# Reading the interface of a minibinder against a DUF1525 protein

The surface covered by the binder ran across the target's helices, over neighbouring loops and along the edge of a strand, mixing nonpolar patches with charged side chains. The target was a DUF1525 domain-containing protein from Enterobacterales, and the binder had 91 residues. Every structure and every conclusion about binding here came from computational prediction, not measurement.

Target sequence: MKLLKLLIPLLVLSTQSVASTTIYTDSNTPLLNTKDSQIIYLDAPDIIQKQLFNDLSRDPKQAEQQVKSIIQSEDWQQKQHQITQAYQGVLHAYTLKLAKYPAVVFDDRYVVYGTTDVVLAEKHLTQFLEHQ

Starting binder: MDKEDDDDDDDDSDSDEKIPYDYSDDSSDQDVQAERFIPALDKLDKDEDEEAAEPAKDLKETFKARMYFKQEFPEFIKDSPDGFKIKPKDK

Computed backbone of the complex, before any changes:
């Protein structure tokens, strides 16, 4: 039925209207009222690198074998994905021109600095929008 | 011995002289660990075992991107939780 092709564009439009809320923070800042927000840790690349390679030998031969064991481990694909996601999160923060953290970002458009608390950030956003 | 004096150093390719891990003033444990694992990745990248060489190459490129990223972009400033600022983006 040729009508099925018309339904596919409508589904794409529906997904574009979904609001997004993202928290940009570091691993040392407590979280409060995060709701369903995505959380991006700006220090995640450094934390993951330290977790993977915190115990390397000063002997180059032993260090090589340790690194080989890590990258051949059963969970390496998961770790590699985590590394990639961590860098993508940091890059996204730069595309938003974030200068500071913690920050709550609404719809990639409004940034509330100084908190990880989405409920508090929503109150500040509402007050800002009412005074425009 | 007056051969490849500066050619490898000035190449600006993905050579290890462009990675500032030996050059860094940052003496944190994270950067010291990078000095240990980068040479290991260089050797594994050339290993006949492709199951080690391919992920070693990928990780090495990821780490280079991190170092270039830190050089090209300002660091994020950790803000006080008592300050709230809203940045509207252009419509």
């Amino acid at each position: 039925m040729k009508l099925l092709k018309l339904l596919i564009p409508l589904l794409v439009l529906s997904t574009q209207s979904v609001a997004s809320t993202t928290i940009y923070t570091d691993s040392n800042t407590p979280l409060l009222n995060t709701k369903d927000s995505q959380i991006i840790y700006l220090d995640a690349p450094d934390i993951i690198q330290k977790q993977l390679f915190n115990d390397l030998s000063r002997d180059p031969k032993q260090a090589e074998q340790q690194v080989k064991s890590i990258i051949q481990s059963e969970d390496w694909q998961q770790k590699q994905h985590q590394i990639t996601q961590a860098y993508q999160g940091v890059l996204h923060a730069y595309t938003l021109k974030l200068a500071k953290y913690p920050a709550v970002v609404f719809d990639d458009r409004y940034v509330v600095y100084g908190t990880t608390d989405v409920v508090l950030a929503e109150k500040h956003l509402t007050q800002f929008l009412e005074h425009q | 011995m007056d051969k490849e004096d500066d050619d490898d150093d000035d190449d600006d390719s993905d050579s290890d002289e462009k990675i500032p891990y030996d050059y860094s003033d940052d003496s944190s444990d994270q950067d010291v660990q990078a000095e240990r694992f980068i040479p290991a990745l260089d050797k594994l990248d050339k290993d006949e075992d492709e199951e080690a060489a391919e992920p070693a190459k990928d990780l090495k490129e990821t780490f280079k991107a991190r170092m270039y990223f830190k050089q090209e972009f300002p660091e994020f400033i950790k803000d006080s939780p008592d300050g709230f600022k809203i940045k509207p983006k252009d419509k």

The binder met this surface with two helices, a long loop and a short strand. All edits were made in the binder, each time on the best design so far, called the parent.

## 1. Lys89Leu

Modelling Lys89Leu suggested better binding to the target. In the loop after the binder's strand, lysine had packed against target Arg109 and formed a backbone hydrogen bond with it. Leucine kept both contacts and also met target Leu96, Asp108, Tyr110 and Val111. A nonpolar side chain probably suited this largely hydrophobic patch better than a positive charge beside an arginine. This design became the parent.

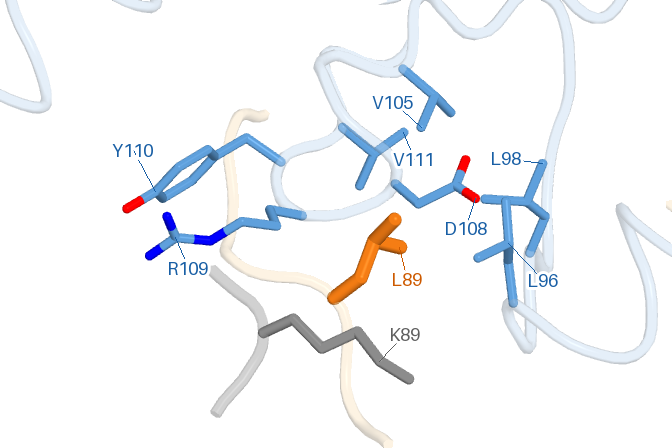
Lys89Leu near target Leu96, Arg109, Tyr110 and Val111, with the old side chain gray, the new one orange and target residues blue. Throughout, dashed lines are the polar contacts of just the one model drawn; the text goes by what most predictions agree on, which may be fewer bonds.

## 2. Ala40Ser

Following Ala40Ser, the binder was predicted to bind far less tightly. Alanine, in the first helix, had rested against target Glu64 and Val67. The variant could not be placed reliably, so its contacts were unknown. A hydroxyl may have been costly to bury against valine, and serine also favors helices less than alanine does.

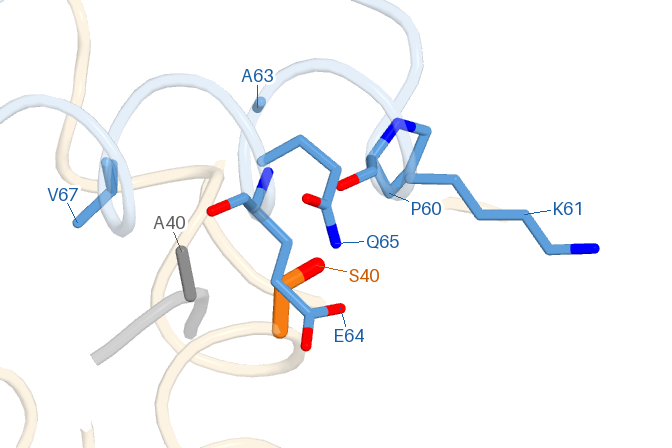
Ala40Ser, laid onto the parent's pose, near target Glu64 and Val67.

## 3. Ala52Glu

Predicted binding after Ala52Glu was weaker. This alanine in the second helix had packed against target Lys68 and Gln72. Glutamate might have paired with the lysine, but no dependable complex emerged. One possibility was that the site lacked room for a longer, charged side chain.

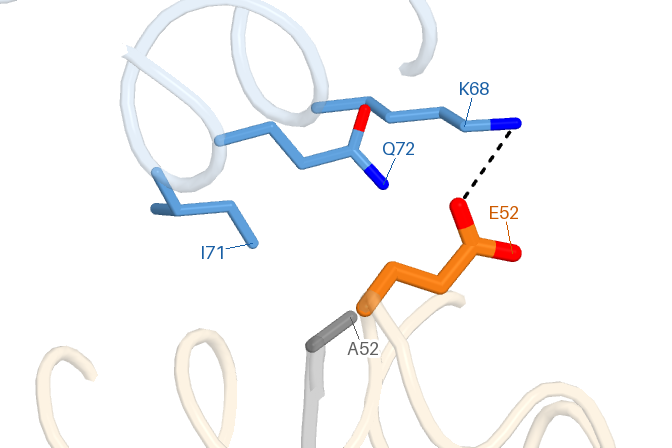
Ala52Glu beside target Lys68, Ile71 and Gln72.

## 4. Phe73His

The computed effect of Phe73His was reduced engagement of the target. Phenylalanine, in the long loop, had lain against target Tyr94. Histidine offered a smaller, more polar ring, but its binding arrangement was uncertain, leaving the decline unexplained.

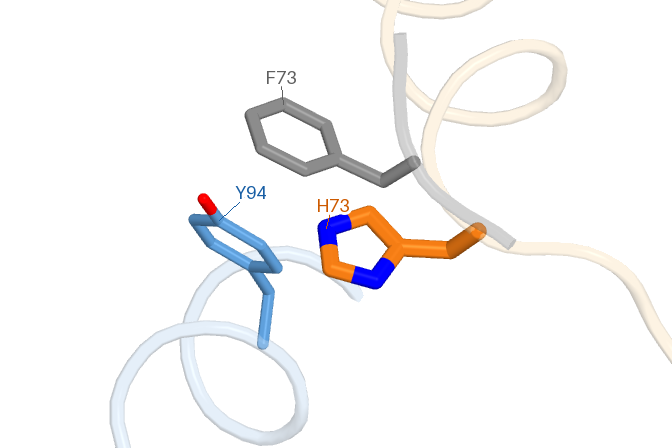
Phe73His, overlaid on the parent's pose, beside target Tyr94.

## 5. Leu59Val

With Leu59Val, affinity was expected to fall sharply. Leucine had extended from the second helix to target Trp76, and the variant had no trustworthy placement. Valine, shorter and branched close to the backbone, may have failed to reach the tryptophan while also making the helix less stable.

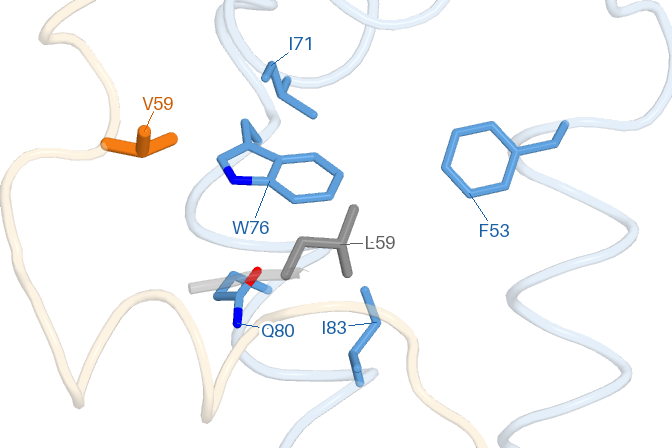
Leu59Val, laid onto the parent's pose, near target Phe53, Ile71 and Trp76.

## 6. Lys43Gln

Grafting Lys43Gln onto the parent loosened its modelled grip. Both side chains packed against target Glu64 from the first helix. Removing a positive charge near that glutamate may have cost some attraction, although no salt bridge had been seen. Binder Gln33 also lost a hydrogen bond to the backbone of target Phe53.

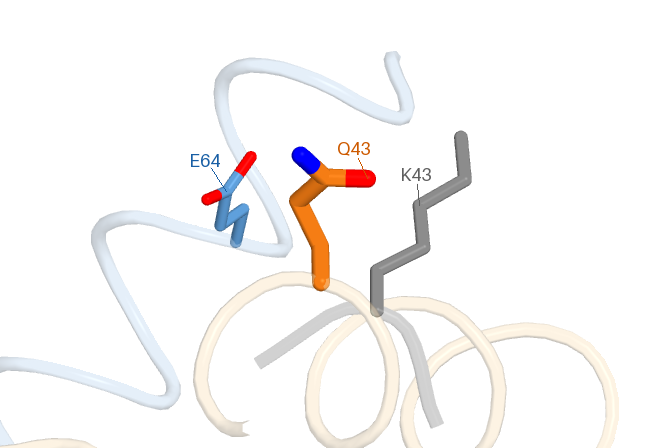
Lys43Gln beside target Glu64.

## 7. Pro55Ala

Modelling Pro55Ala suggested essentially unchanged binding. Alanine packed against target Ile71 from the second helix, as proline had, so the proline ring seemed dispensable. Elsewhere, binder Asp47 regained a salt bridge with target Lys68, while some first-helix contacts slipped away. The parent was retained.

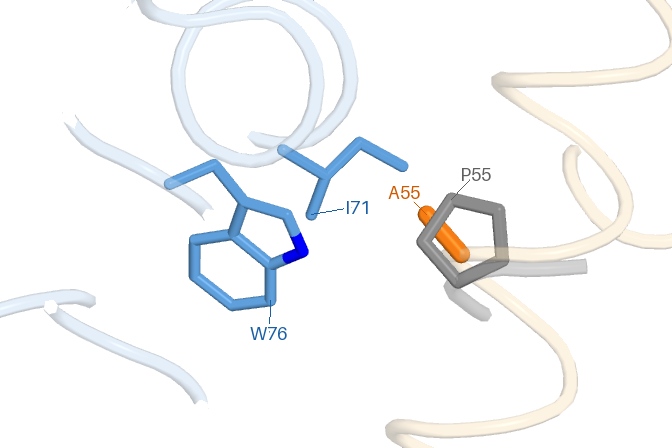
Pro55Ala near target Ile71 and Trp76.

## 8. Pro55Arg

Following Pro55Arg, the binder was predicted to hold the target more tightly. Arginine kept the packing against target Ile71, hydrogen-bonded to its backbone and reached target Trp76. Changes elsewhere resembled those seen with alanine, so the gain probably came from arginine's length and hydrogen-bonding tip, not simply from removing proline. The edit was carried forward.

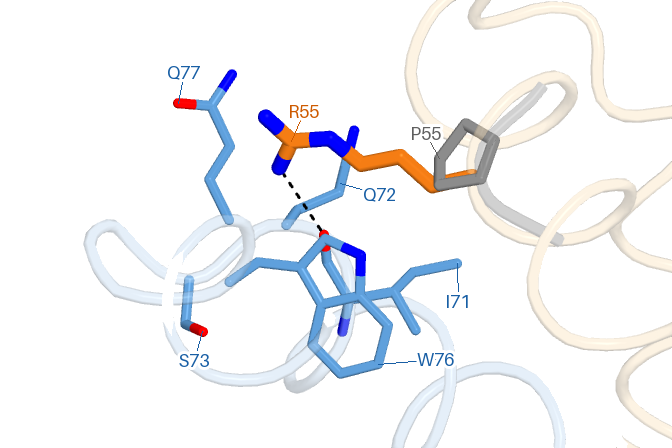
Pro55Arg among target Ile71, Gln72, Ser73 and Trp76.

## 9. Asp8Thr/Asp47Ser/Phe73Asn

Predicted binding after Asp8Thr/Asp47Ser/Phe73Asn was stronger. All three sat in loops, and position 8 made no lasting target contact before or after. Asp47 had paired with target Lys68 but lay near the like-charged target Glu64. Serine gave up both interactions, and binder Asp49 formed a salt bridge with Lys68.

Asn73 still packed against target Tyr94, so an aromatic ring was apparently not essential there, despite the histidine result. Relief of charge repulsion may have helped, but no edit could be credited alone. All three entered the parent.

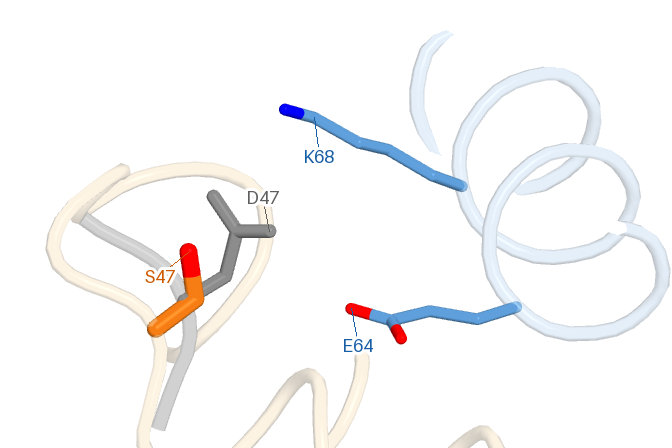
Asp47Ser near target Glu64 and Lys68.

## 10. Phe84Val

Phe84Val left computed engagement comparable to the parent's. Just before the binder's strand, phenylalanine had packed against target His124. Valine kept that contact and added target Thr115, suggesting that a smaller side chain could serve. The edit was not kept.

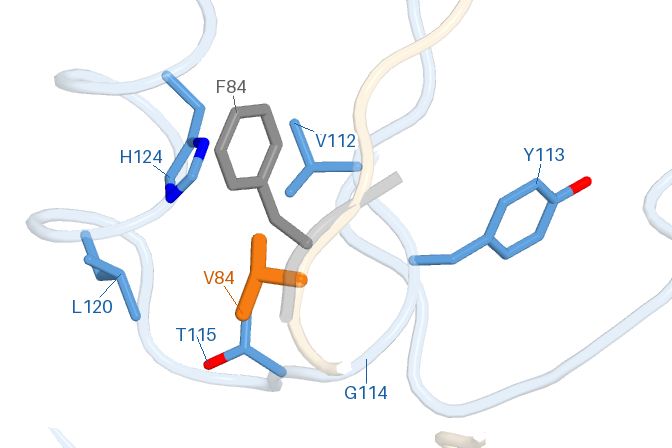
Phe84Val near target Thr115, Leu120 and His124.

## 11. Phe63Tyr

With Phe63Tyr, affinity was expected to increase. Both rings packed against target Gln49 from the second helix. A hydroxyl could suit that polar neighbour, but no new hydrogen bond appeared, and binder Lys78 lost one to target Thr29. The contacts thus did not explain the gain. This design became the parent.

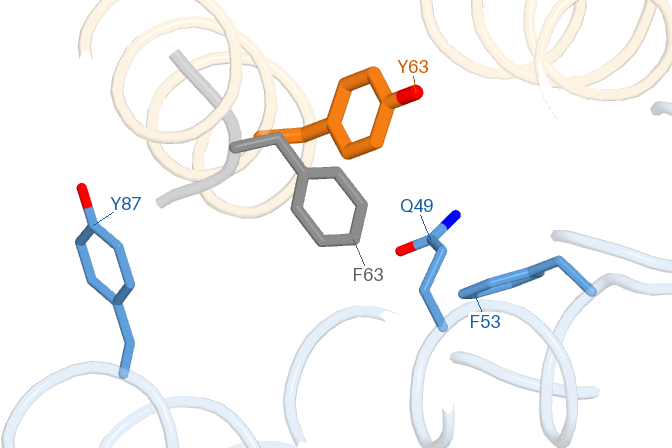
Phe63Tyr near target Gln49, Phe53 and Tyr87.

## 12. Ser80Asn

Adding Ser80Asn to the parent left its modelled grip about the same. Serine, in the long loop, had made no persistent contact, and asparagine only grazed target Pro102. Binder Lys78 recovered its hydrogen bond to target Thr29 and binder Pro81 met target Gly114, without evident benefit. The parent stayed.

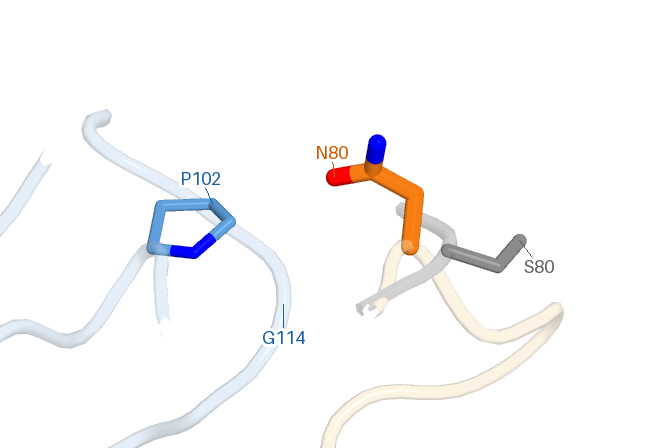
Ser80Asn near target Pro102 and Gly114.

## 13. Ala65Lys

Modelling Ala65Lys suggested little change in binding. Either side chain merely brushed target Tyr87 from the second helix, so the position probably lay outside the working interface. A salt bridge appeared elsewhere, between binder Asp29 and target Lys50, but the edit was not kept.

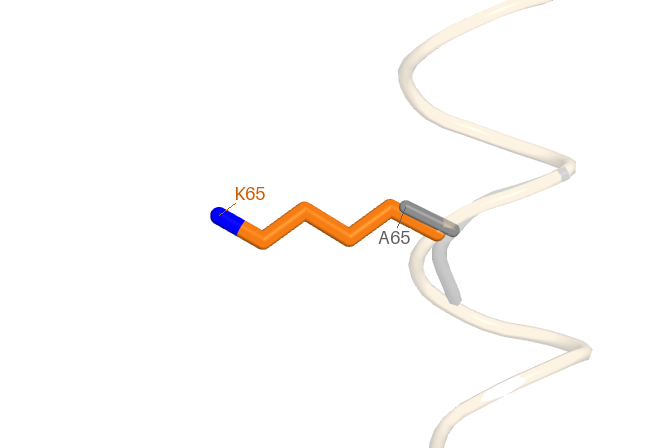
Ala65Lys, with no target residue near enough to be drawn.

## 14. Arg66Phe

Following Arg66Phe, the binder was predicted to bind about as tightly as the parent. Arginine, in the second helix, had packed against target Pro45 and Tyr87 and formed a salt bridge with target Asp46. Phenylalanine kept the packing and added target Val90 and Leu91, but Asp46 lost its bridges to both this position and binder Lys70. Nonpolar contact seemed to offset the lost charge pairing. Arginine was retained.

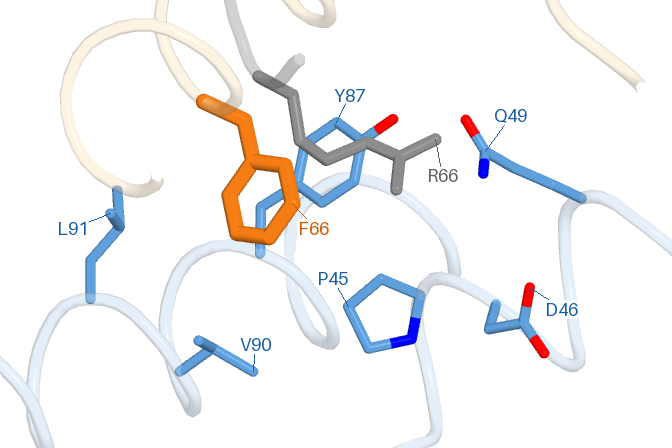
Arg66Phe among target Pro45, Asp46, Tyr87, Val90 and Leu91.

## 15. Phe37Asp/Lys78Glu/Lys85Gly

Predicted binding after Phe37Asp/Lys78Glu/Lys85Gly was much weaker, with no reliable model of the complex. In the first helix, Phe37 had packed against target Gln49, Phe53 and Leu56. In the loop, Lys78 had paired with target Asp26 and rested on target Tyr101. In the strand, Lys85 had sat near target Lys100 and hydrogen-bonded, backbone to backbone, with target Tyr113.

Each edit carried a plausible cost: a charge in a nonpolar patch, an acid facing an acid, and a flexible glycine in a paired strand. Their shares could not be separated.

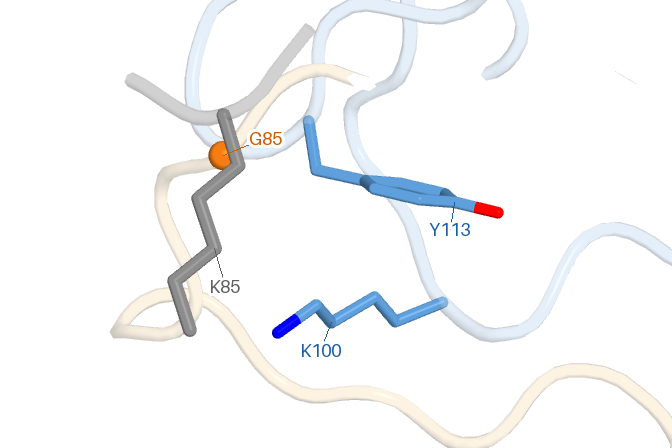
Lys85Gly near target Lys100 and Tyr113.

## 16. Gln30Phe/Asp79Lys/Pro88Lys

The computed effect of Gln30Phe/Asp79Lys/Pro88Lys was roughly neutral. In the first helix, Gln30 had skimmed target Asp46, whereas phenylalanine packed against target Gln49. In the loop, Lys79 gave up aspartate's salt bridge with target Lys100 and its backbone bonding to target Tyr101, pairing instead with target Asp26. At the strand's end, Lys88 kept proline's contact with target Tyr110, lost target Phe128 and approached the like-charged target Arg109. Gains and losses may have cancelled, and none of the edits was kept.

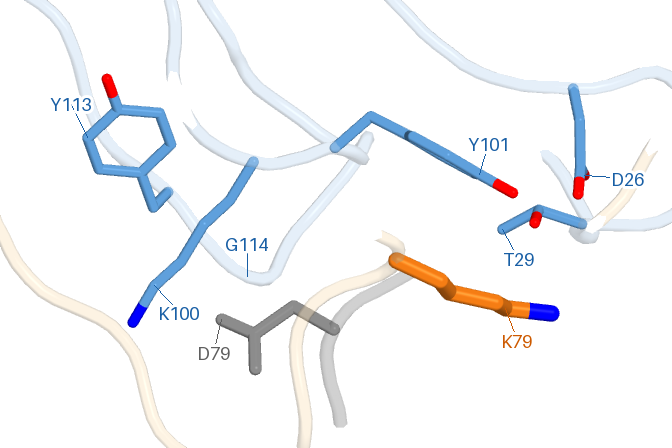
Asp79Lys near target Asp26, Lys100 and Tyr101.

## 17. Phe84Thr

With Phe84Thr, affinity was expected to stay about level. In this parent, phenylalanine had touched target Gly114, Thr115, Leu120 and His124. Threonine lost Leu120 but added a hydrogen bond to His124. Together with the valine result, this suggested a site tolerant of both size and polarity. The parent was unchanged.

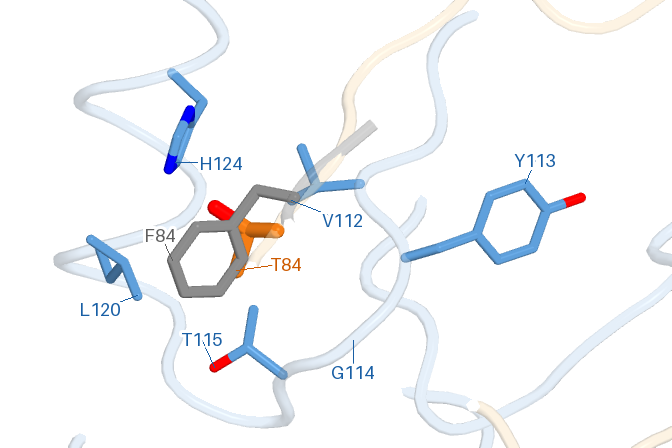
Phe84Thr near target Gly114, Thr115, Leu120 and His124.

## 18. Gln33Arg/Asp79Lys/Ser80Asn

Grafting Gln33Arg/Asp79Lys/Ser80Asn onto the parent left its modelled grip much as it was. In the first helix, Arg33 lost glutamine's hydrogen bond to the backbone of target Asn54, but packed against that residue and target Lys50. Lys79 again traded target Lys100 for target Asp26. Asn80, where serine had been free, took over the packing on Lys100 and the backbone bonding to target Tyr101. The loop seemed to have found an equivalent arrangement, and these edits were not kept.

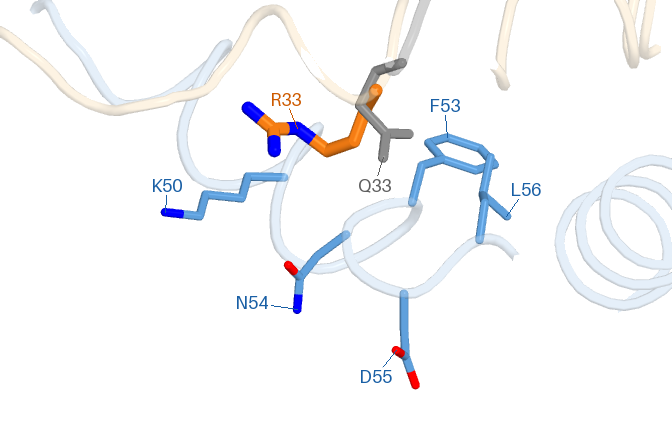
Gln33Arg near target Lys50, Phe53 and Asn54.

## What the predictions favored

The best was design 11, which carried Asp8Thr/Asp47Ser/Pro55Arg/Phe63Tyr/Phe73Asn/Lys89Leu. It was predicted to bind far better than the starting design, with a confidently modelled interface.

Final binder: MDKEDDDTDDDDSDSDEKIPYDYSDDSSDQDVQAERFIPALDKLDKSEDEEAAERAKDLKETYKARMYFKQENPEFIKDSPDGFKIKPLDK

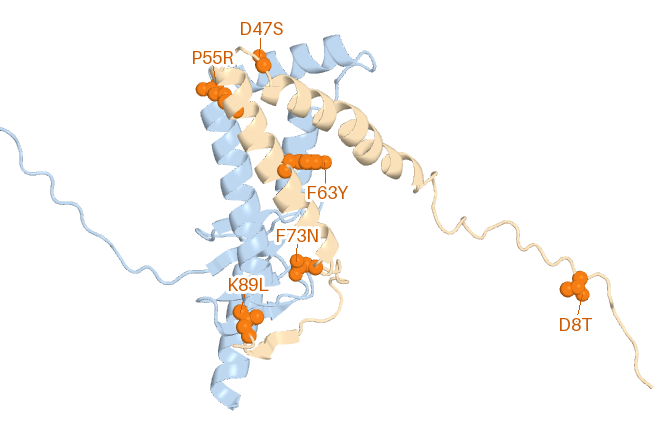
The final complex, with the target pale blue, the binder pale orange and side chains that differ from the start shown as orange spheres.

On the target's helices, the predictions favored a small nonpolar residue at binder position 40 against target Val67, a small one at 52 by target Lys68, and leucine at 59 against target Phe53 and Trp76. They preferred lysine at 43 near target Glu64, arginine at 55 reaching target Ile71 and Trp76, and tyrosine at 63 against target Gln49. Beyond the strand, they favored leucine at 89 in the patch around target Leu96 and Val111.

The modelled interface also rested on binder Phe37 against target Phe53, binder Phe76 against target Tyr94 and Tyr101, and backbone pairing of binder residues 85, 87 and 89 with the target's strand, though these were not tested in isolation. Binder positions 65, 66, 80 and 84 accepted the alternatives tried without a clear predicted gain.

The predictions argued against serine at 40, glutamate at 52, valine at 59, glutamine at 43 and histidine at 73, and against combining acids at 37 and 78 with glycine at 85. Overall, they favored keeping the close helical packing and strand pairing intact while extending contact onto nearby nonpolar surface.